Swapping side chains on a nanobody against a Flavobacterium thioredoxin family protein

The starting design was a nanobody of 122 residues, modelled with its CDR3 loop lying across a helix and a strand of the target, a thioredoxin family protein from Flavobacterium. Every structure and effect described here came from computer prediction, and none was confirmed by experiment. Residues are numbered sequentially along each chain, not by an antibody scheme.

Target: MNKTLLFLLFIFSGYLHAQGVEWKTNINDAIVLSSKTRKPMLILFTANNLDRELQSQVFNTYDFTDWAKKEVILVRLDLSDSALDEQTKEDNMKLKNAFGVNQIPTVCYTKANFRNNKTTFQFMGKVIYDHKGLRSWMNQSENVLNHEEITD

Starting binder: EVQLQASGGGFVQPGGSLRLSCAASGSISSIDAIGWFRQAPGKEREFVSAISTGRDRASYYADSVKGRFTISRDNSKNTVYLQMNSLRAEDTATYYCAPILILGGRPVYGYWGQGTQVTVSS

Backbone model:
């Protein structure tokens, strides 16, 4: 194997890192991972592609992607997704209503713990996009995420 | 969103009784049940009892409290009660009420609001 194989391995490795932002679409999968990794969930409630501006201006940026890999479990709950089974649609709507999400899109930050066959949620806060780009989004998100750590 | 507030704690002798209240603000139709949990100093929070928000009013109890505690719901006051009888020293804890969701057939427990202290001591 020669320089061509080395080059392909480098491209493949870079591809995996660039593709590494996975949005979970099932809350139960996200709960398990959040508990295991001790990372909060970033739960995006959306429908009818209404998150397109937030996606393009924030979520699809390199700086957000790099931050998200380290700091959160990404969850996208599309309330209009016809491919979801009925139980998943019901679960998504229950969660939306329980978090008091009254407009779309909205992000909820929540920490999940799984102990003794029990799952618990600690709701940390909501962020609604103010249309002011990545820096504003990150400031609001960090305020929500860091509030819990200050209460010691 | 549903906000829950626990109250009714106090100081009581062994064998005594207390009734805790969990007042809901907002629509409880957005959750599947309201549950009581307790945490003693140095211990993990544990499940005590729960009642369905549905018409069946199904109620559930931890083994340690069955026969001594009774959970009930008053729709007109949007309030859940925990009647605690035959109290023991090991029932001493901060009691919390919290919303419960059934997601994918599994209960998920929220911890919203402050607890109320129950102290059972001679």
């Amino acid at each position: 194997m020669n320089k061509t194989l080395l080059f392909l391995l480098f491209i493949f490795s870079g591809y995996l890192h660039a593709q590494g932002v996975e949005w979970k679409t099932n809350i139960n999968d996200a709960i398990v991972l959040s508990s295991k990794t001790r990372k909060p969930m970033l739960i995006l409630f959306t429908a009818n592609n209404l998150d397109r501006e937030l996606q393009s201006q924030v979520f699809n940026t390199y700086d957000f992607t790099d931050w998200a890999k380290k700091e959160v479990i990404l969850v996208r709950l599309d309330l209009s997704d016809s491919a979801l089974d009925e139980q998943t649609k019901e679960d998504n709507m229950k969660l939306k209503n329980a978090f008091g999400v009254n407009q779309i899109p909205t992000v909820c930050y929540t920490k999940a713990n799984f102990r003794n066959n029990k799952t618990t949620f600690q709701f940390m806060g909501k962020v609604i996009y103010d249309h002011k780009g990545l820096r504003s989004w990150m400031n609001q998100s960090e305020n929500v995420l860091n509030h819990e750590e200050i209460t010691d | 969103e549903v906000q829950l507030q626990a109250s009714g704690g106090g100081f009581v002798q062994p064998g005594g009784s207390l009734r805790l209240s969990c007042a809901a603000s907002g629509s409880i139709s957005s959750i599947d049940a309201i549950g009581w949990f307790r945490q003693a100093p140095g211990k993990e929070r544990e499940f005590v009892s729960a009642i369905s928000t549905g018409r069946d009013r199904a109620s559930y109890y931890a083994d340690s409290v069955k026969g001594r505690f009774t959970i009930s719901r008053d729709n007109s006051k949007n309030t859940v009660y925990l009647q605690m009888n035959s109290l023991r020293a090991e029932d001493t804890a901060t009691y919390y009420c919290a919303p419960i969701l059934i997601l994918g057939g599994r209960p998920v427990y929220g911890y919203w609001g402050q607890g109320t202290q129950v102290t059972v001591s001679s």

On the helix, the binder's L101 rested against target A98 and its L103 against D91, while the backbones of I102 and G104 hydrogen-bonded to K94 and D91. From CDR1, S30 touched target N97 and D32 formed a salt bridge with K94. On the strand, binder V108 packed against T119 and F121, and Y109 paired backbone to backbone with those same residues. Framework residues E44 and R45 reached target R115, N116 and K118. Each mutant was built on the best design so far, called the baseline, and compared with it.

The first mutant combined D32T and L103I. Binder D32 had held the salt bridge to target K94, and L103 had leaned on D91. The prediction was a severe impairment of binding, and the mutant could not be placed on the target with confidence. Threonine lacks the charge for a salt bridge, and isoleucine branches closer to the backbone than leucine, so either swap could have been responsible.

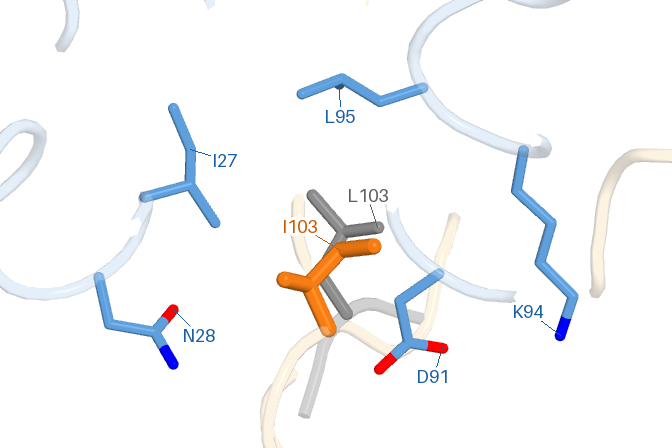
Binder swap L103I near target I27, N28, D91, K94 and L95, with the old side chain gray, the new one orange and target residues blue. Throughout, dashed lines are the polar contacts of just the one model drawn; the text goes by what most predictions agree on, which may be fewer bonds.

Next came S30E and I102A. Binder S30 had touched target N97, and I102 had bonded to K94 through its backbone. Predicted binding was far lower, with no reliable pose. Alanine can make the same backbone bond, so the contacts offered no clear cause. Glutamate may have fitted poorly beside N97, or the loop may have needed a larger side chain at 102.

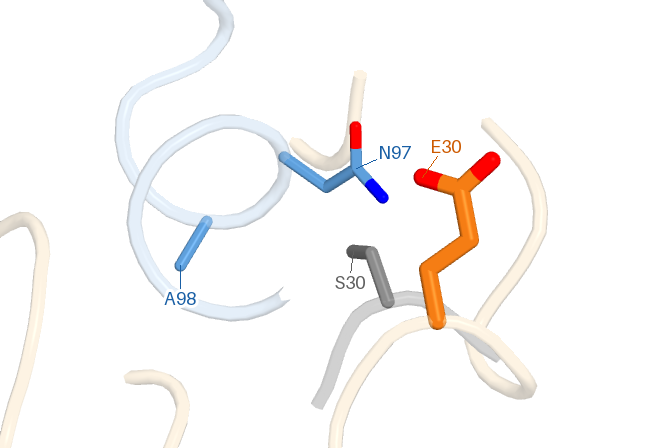
Binder swap S30E beside target N97 and A98.

I34V was then paired with G110L. Binder I34 had no consistent contact with the target, and G110 only grazed F121. After these swaps, the binder was expected to gain affinity, and this mutant became the baseline. L110 now packed against target F121, while V34 stayed out of the interface. Covering an aromatic ring with a hydrophobic side chain was the likeliest source of the gain, although an indirect contribution from V34 could not be excluded.

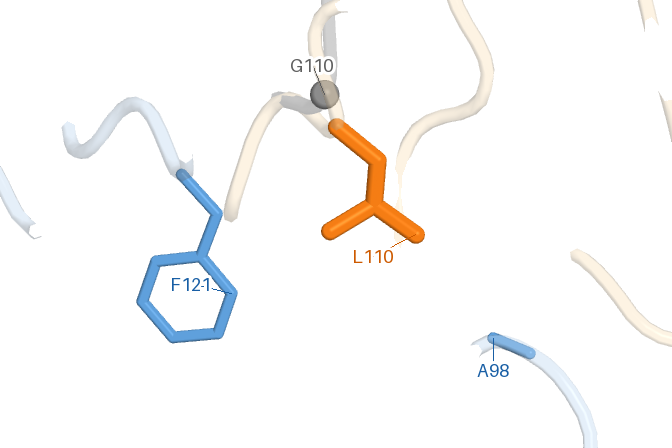
Binder swap G110L beside target A98 and F121.

Y109F and Y111N replaced two CDR3 tyrosines. In the baseline, Y109 lay against target K118 and T120 while pairing with the backbone of T119 and F121, and Y111 made a backbone bond to F121. The swaps left the binder predicted to bind about as before, so neither was kept. F109 and N111 preserved all of these contacts. Apparently the hydroxyl at 109 and the ring at 111 were dispensable, as is reasonable where the hydrogen bonds come from the main chain.

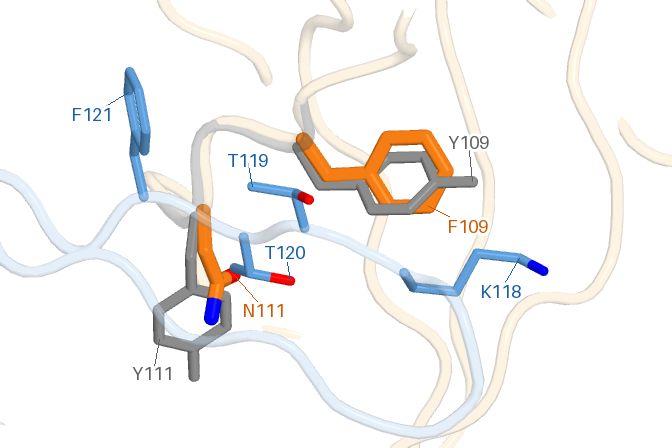
Binder swaps Y109F and Y111N along target K118, T119, T120 and F121.

Another mutant carried R106S and Y109L. Binder R106 had brushed target N28, V32, F114 and T119, and Y109 sat on the strand as before. The computed effect was a wash, and the baseline stood. S106 made no steady contact. L109 gave up target K118 but kept T120 and the backbone pairing, and binder P107 gained a backbone bond to T119. This suggested that 109 did not have to be aromatic and that the arginine's glancing contacts were worth little.

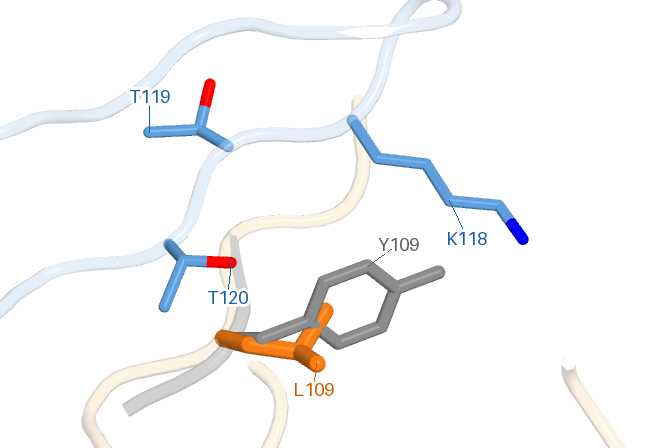
Binder swap Y109L beside target K118, T119 and T120.

L101N and L103I were tried together. Binder L101 had packed against target L95 and A98, and L103 against D91. For this pair, modelled binding was much weaker, and no trustworthy pose emerged. Asparagine would bring a polar amide to a nonpolar patch, a plausible penalty. However, L103I had now appeared in two mutants that lost their pose, so it was also a suspect.

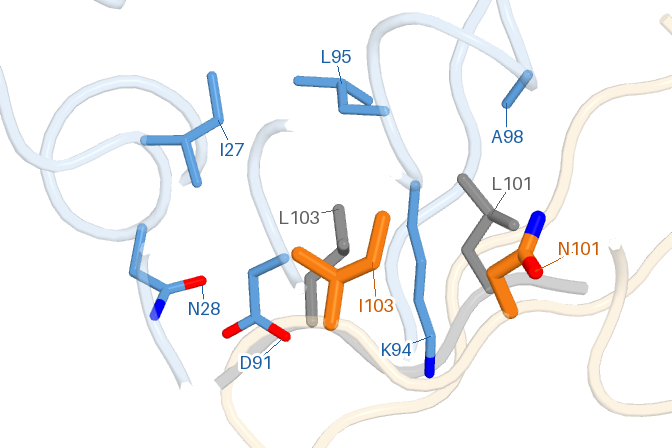
Binder swaps L103I and L101N among target I27, N28, D91, K94, L95 and A98.

Y109M and L110A changed neighbours on the strand side. Binder Y109 had packed against target K118 and T120, and L110 against F121. A large loss of affinity relative to the baseline was predicted, and the placement became uncertain. Alanine would cover much less of F121 than leucine did. Yet the starting design had docked with glycine there, so lost packing alone did not explain so large a drop.

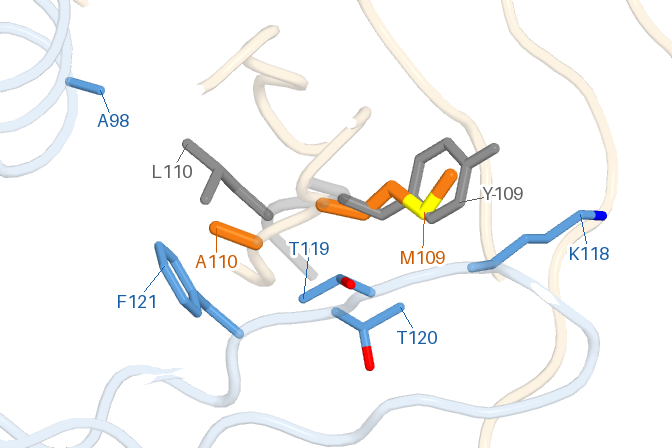
Binder swaps Y109M and L110A near target A98, K118, T119, T120 and F121.

The following mutant held L101I and P107L. Binder L101 had rested on target L95 and A98, and P107 had barely reached T119. These swaps made the binder bind worse in the prediction. I101 kept both partners, and L107 only skimmed K118 and T119. Binder R106 even gained packing and a hydrogen bond with target N28, and L110 reached A98. The contacts did not account for the decline, though losing proline's rigidity or adding a branch near the backbone might have strained the loop.

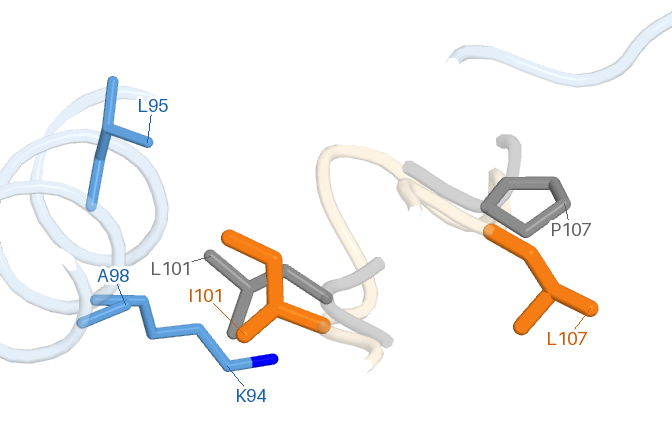
Binder swaps L101I and P107L, with target K94, L95 and A98.

L101F and L103R replaced the leucines that lay on target L95 and A98 and on D91, respectively. The model indicated a major impairment and settled on no dependable pose. Arginine might look like a natural partner for D91, but K94 and nonpolar L95 lay close by, and phenylalanine may have been too bulky for the space at 101. The two effects could not be separated.

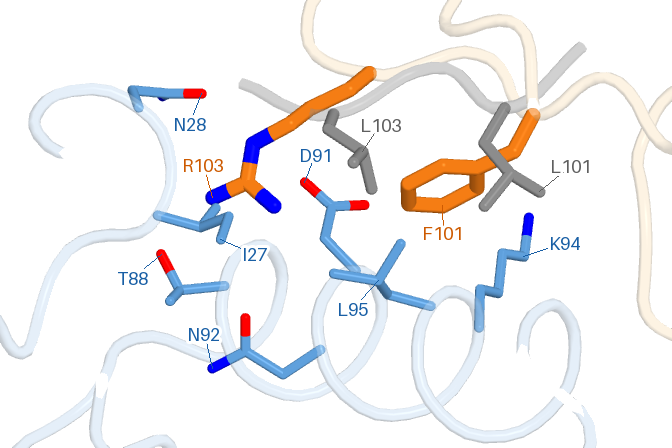
Binder swaps L103R and L101F among target I27, N28, T88, D91, N92, K94 and L95.

R106K came with Y111G. Binder R106 had only fleeting contacts with the target, and Y111 made its backbone bond to F121. For this mutant, predicted binding was higher, and it became the baseline. K106 had no steady partner, G111 kept the backbone bond, and framework R45 regained a backbone hydrogen bond to target K118. Neither new side chain added a contact, so the benefit was probably indirect, perhaps from letting the binder settle differently against the strand.

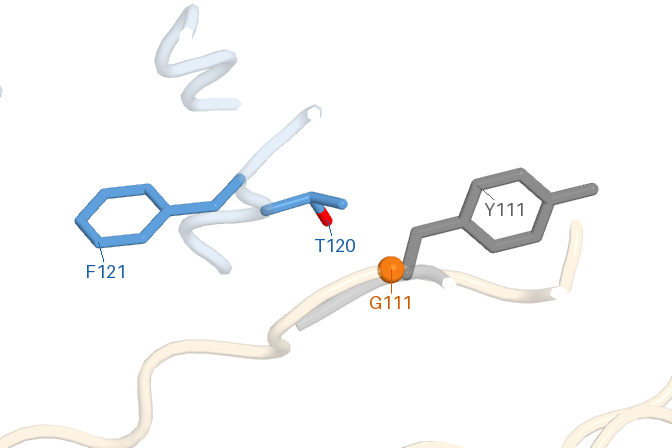
Binder swap Y111G beside target T120 and F121.

L103D and Y109P followed. Binder L103 now touched target F121 as well as D91, and Y109 lay against K118 while pairing with T119 and F121. The binder was expected to lose much of its affinity, and no convincing pose was found. Each swap had a likely drawback. Aspartate would put a negative charge beside D91, and proline has no backbone NH to donate to a neighbouring strand.

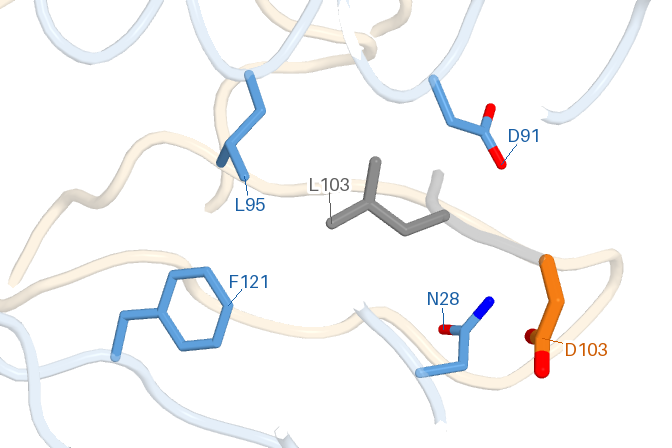
Binder swap L103D, laid onto the earlier design's pose, near target N28, D91, L95 and F121.

K106R restored the arginine, alongside L110I. Binder K106 had no stable contact, whereas L110 packed against target F121. The pair was computed to weaken binding. R106 packed on target F114, but I110 only grazed A98 and F121, and the bond from binder R45 to K118 disappeared. Leucine's shape seemed to cover F121 better than isoleucine's, although the return to arginine may have shared the cost.

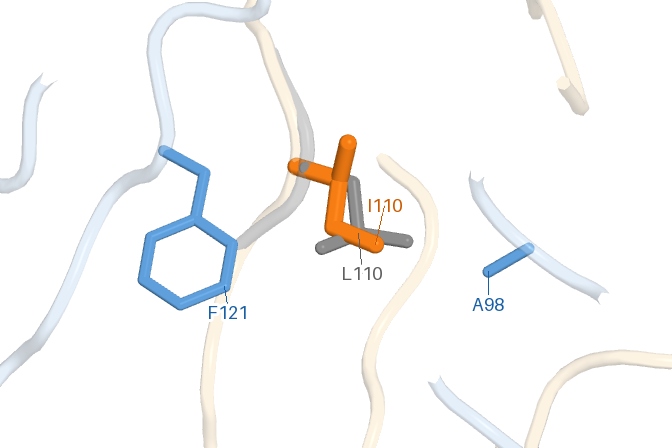
Binder swap L110I beside target A98 and F121.

I102F was combined with Y109M. Binder I102 had made its backbone bond to target K94, and Y109 had packed against K118 while pairing with the strand. The prediction was an improvement, and this mutant became the baseline. F102 kept the bond to K94, and M109 kept the pairing while touching both K118 and T120. Flexible methionine may have fitted the strand well, or phenylalanine may have supported the loop. The result also suggested that the earlier collapse of Y109M with L110A owed more to the alanine or to the combination, though the baseline had since changed.

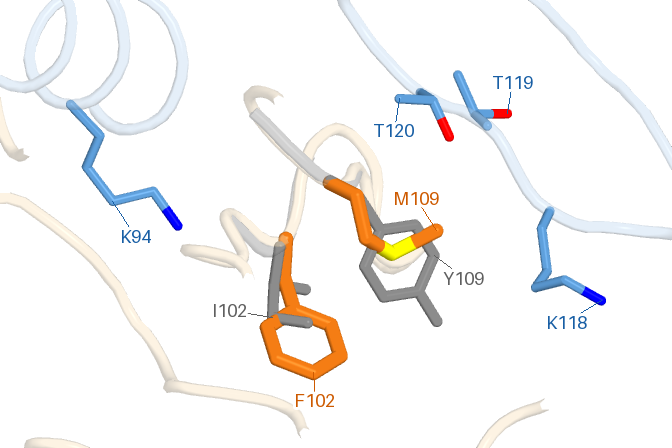
Binder swaps Y109M and I102F near target K94, K118, T119 and T120.

S30G and M109A both shortened side chains. Binder S30 had touched target N97, and M109 had covered K118 and T120. Binding was predicted to be lower. G30 merely brushed K94, and A109 kept only the backbone pairing. Binder F47 picked up packing on target K118 and L103 a backbone bond to N28, but E44, R45 and L101 lost contacts with N116, K118 and A98, respectively. The binder appeared to shift, perhaps because the smaller residues no longer braced it.

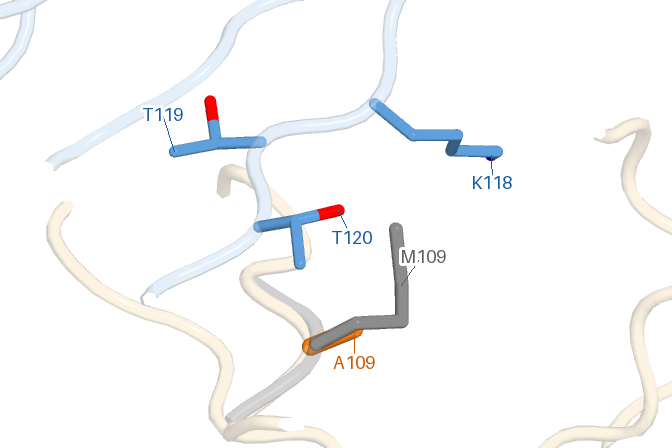
Binder swap M109A beside target K118, T119 and T120.

L101I was then tried with P107V. Binder L101 had spanned target K94, L95 and A98, while P107 just reached T119. The modelled affinity fell below that of the baseline. I101 touched only A98. V107 made a backbone bond to T119, but binder E44, R45 and L103 lost contacts with N116, K118 and F121, respectively. Both mutants that combined L101I with removal of this proline fared worse, so the cost could have come from either position.

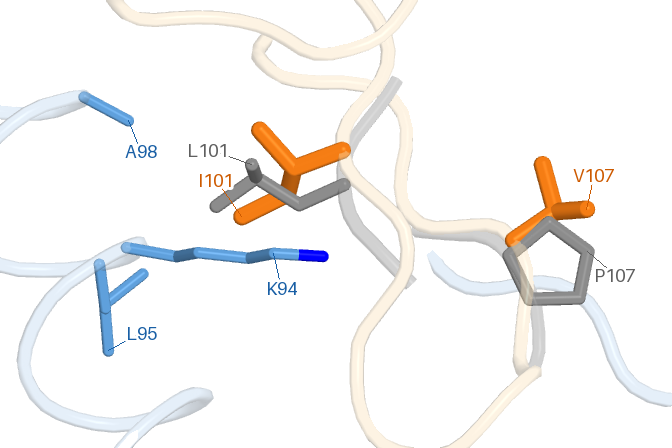
Binder swaps L101I and P107V, with target K94, L95 and A98.

The best design overall was the baseline established by I102F and Y109M, which also carried I34V, G110L, R106K and Y111G. It was predicted to bind far better than the starting design, with a confidently modelled interface.

Final binder: EVQLQASGGGFVQPGGSLRLSCAASGSISSIDAVGWFRQAPGKEREFVSAISTGRDRASYYADSVKGRFTISRDNSKNTVYLQMNSLRAEDTATYYCAPILFLGGKPVMLGWGQGTQVTVSS

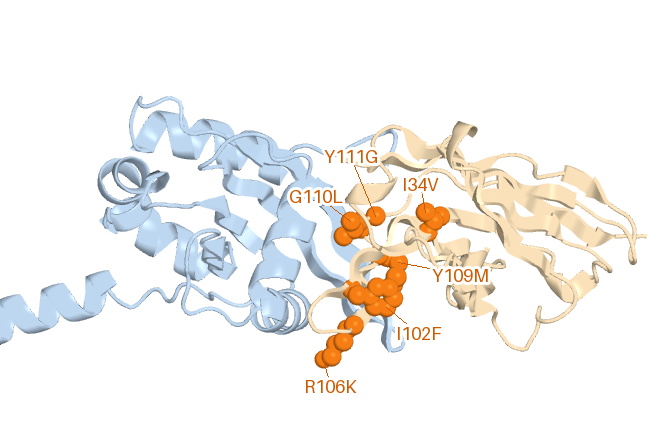
The whole final complex, with the target pale blue, the binder pale orange and side chains that differ from the start as orange spheres.

Taken together, the predictions favored a CDR3 that joined hydrophobic packing to backbone hydrogen bonds. On the helical side, they favored leucine at binder 101, against target K94, L95 and A98, and leucine at 103, against I27, D91 and F121. Every mutant that replaced either fared worse, though always with a second swap present. The best design also had phenylalanine at 102 and retained S30 against N97, the D32 salt bridge to K94, and the framework contacts of E44 and R45 with R115, N116 and K118.

On the strand, the predictions favored intact backbone pairing with target T119 and F121, a sizeable hydrophobic residue such as methionine at binder 109, and leucine at 110 to cover F121 beside V108. Positions 106 and 111 needed no side-chain contact, and the best design held lysine and glycine there. The changes to avoid, as far as paired swaps could show, were polar, charged, aromatic or beta-branched replacements for L101 and L103, loss of P107, alanine or proline at 109, and alanine or isoleucine at 110.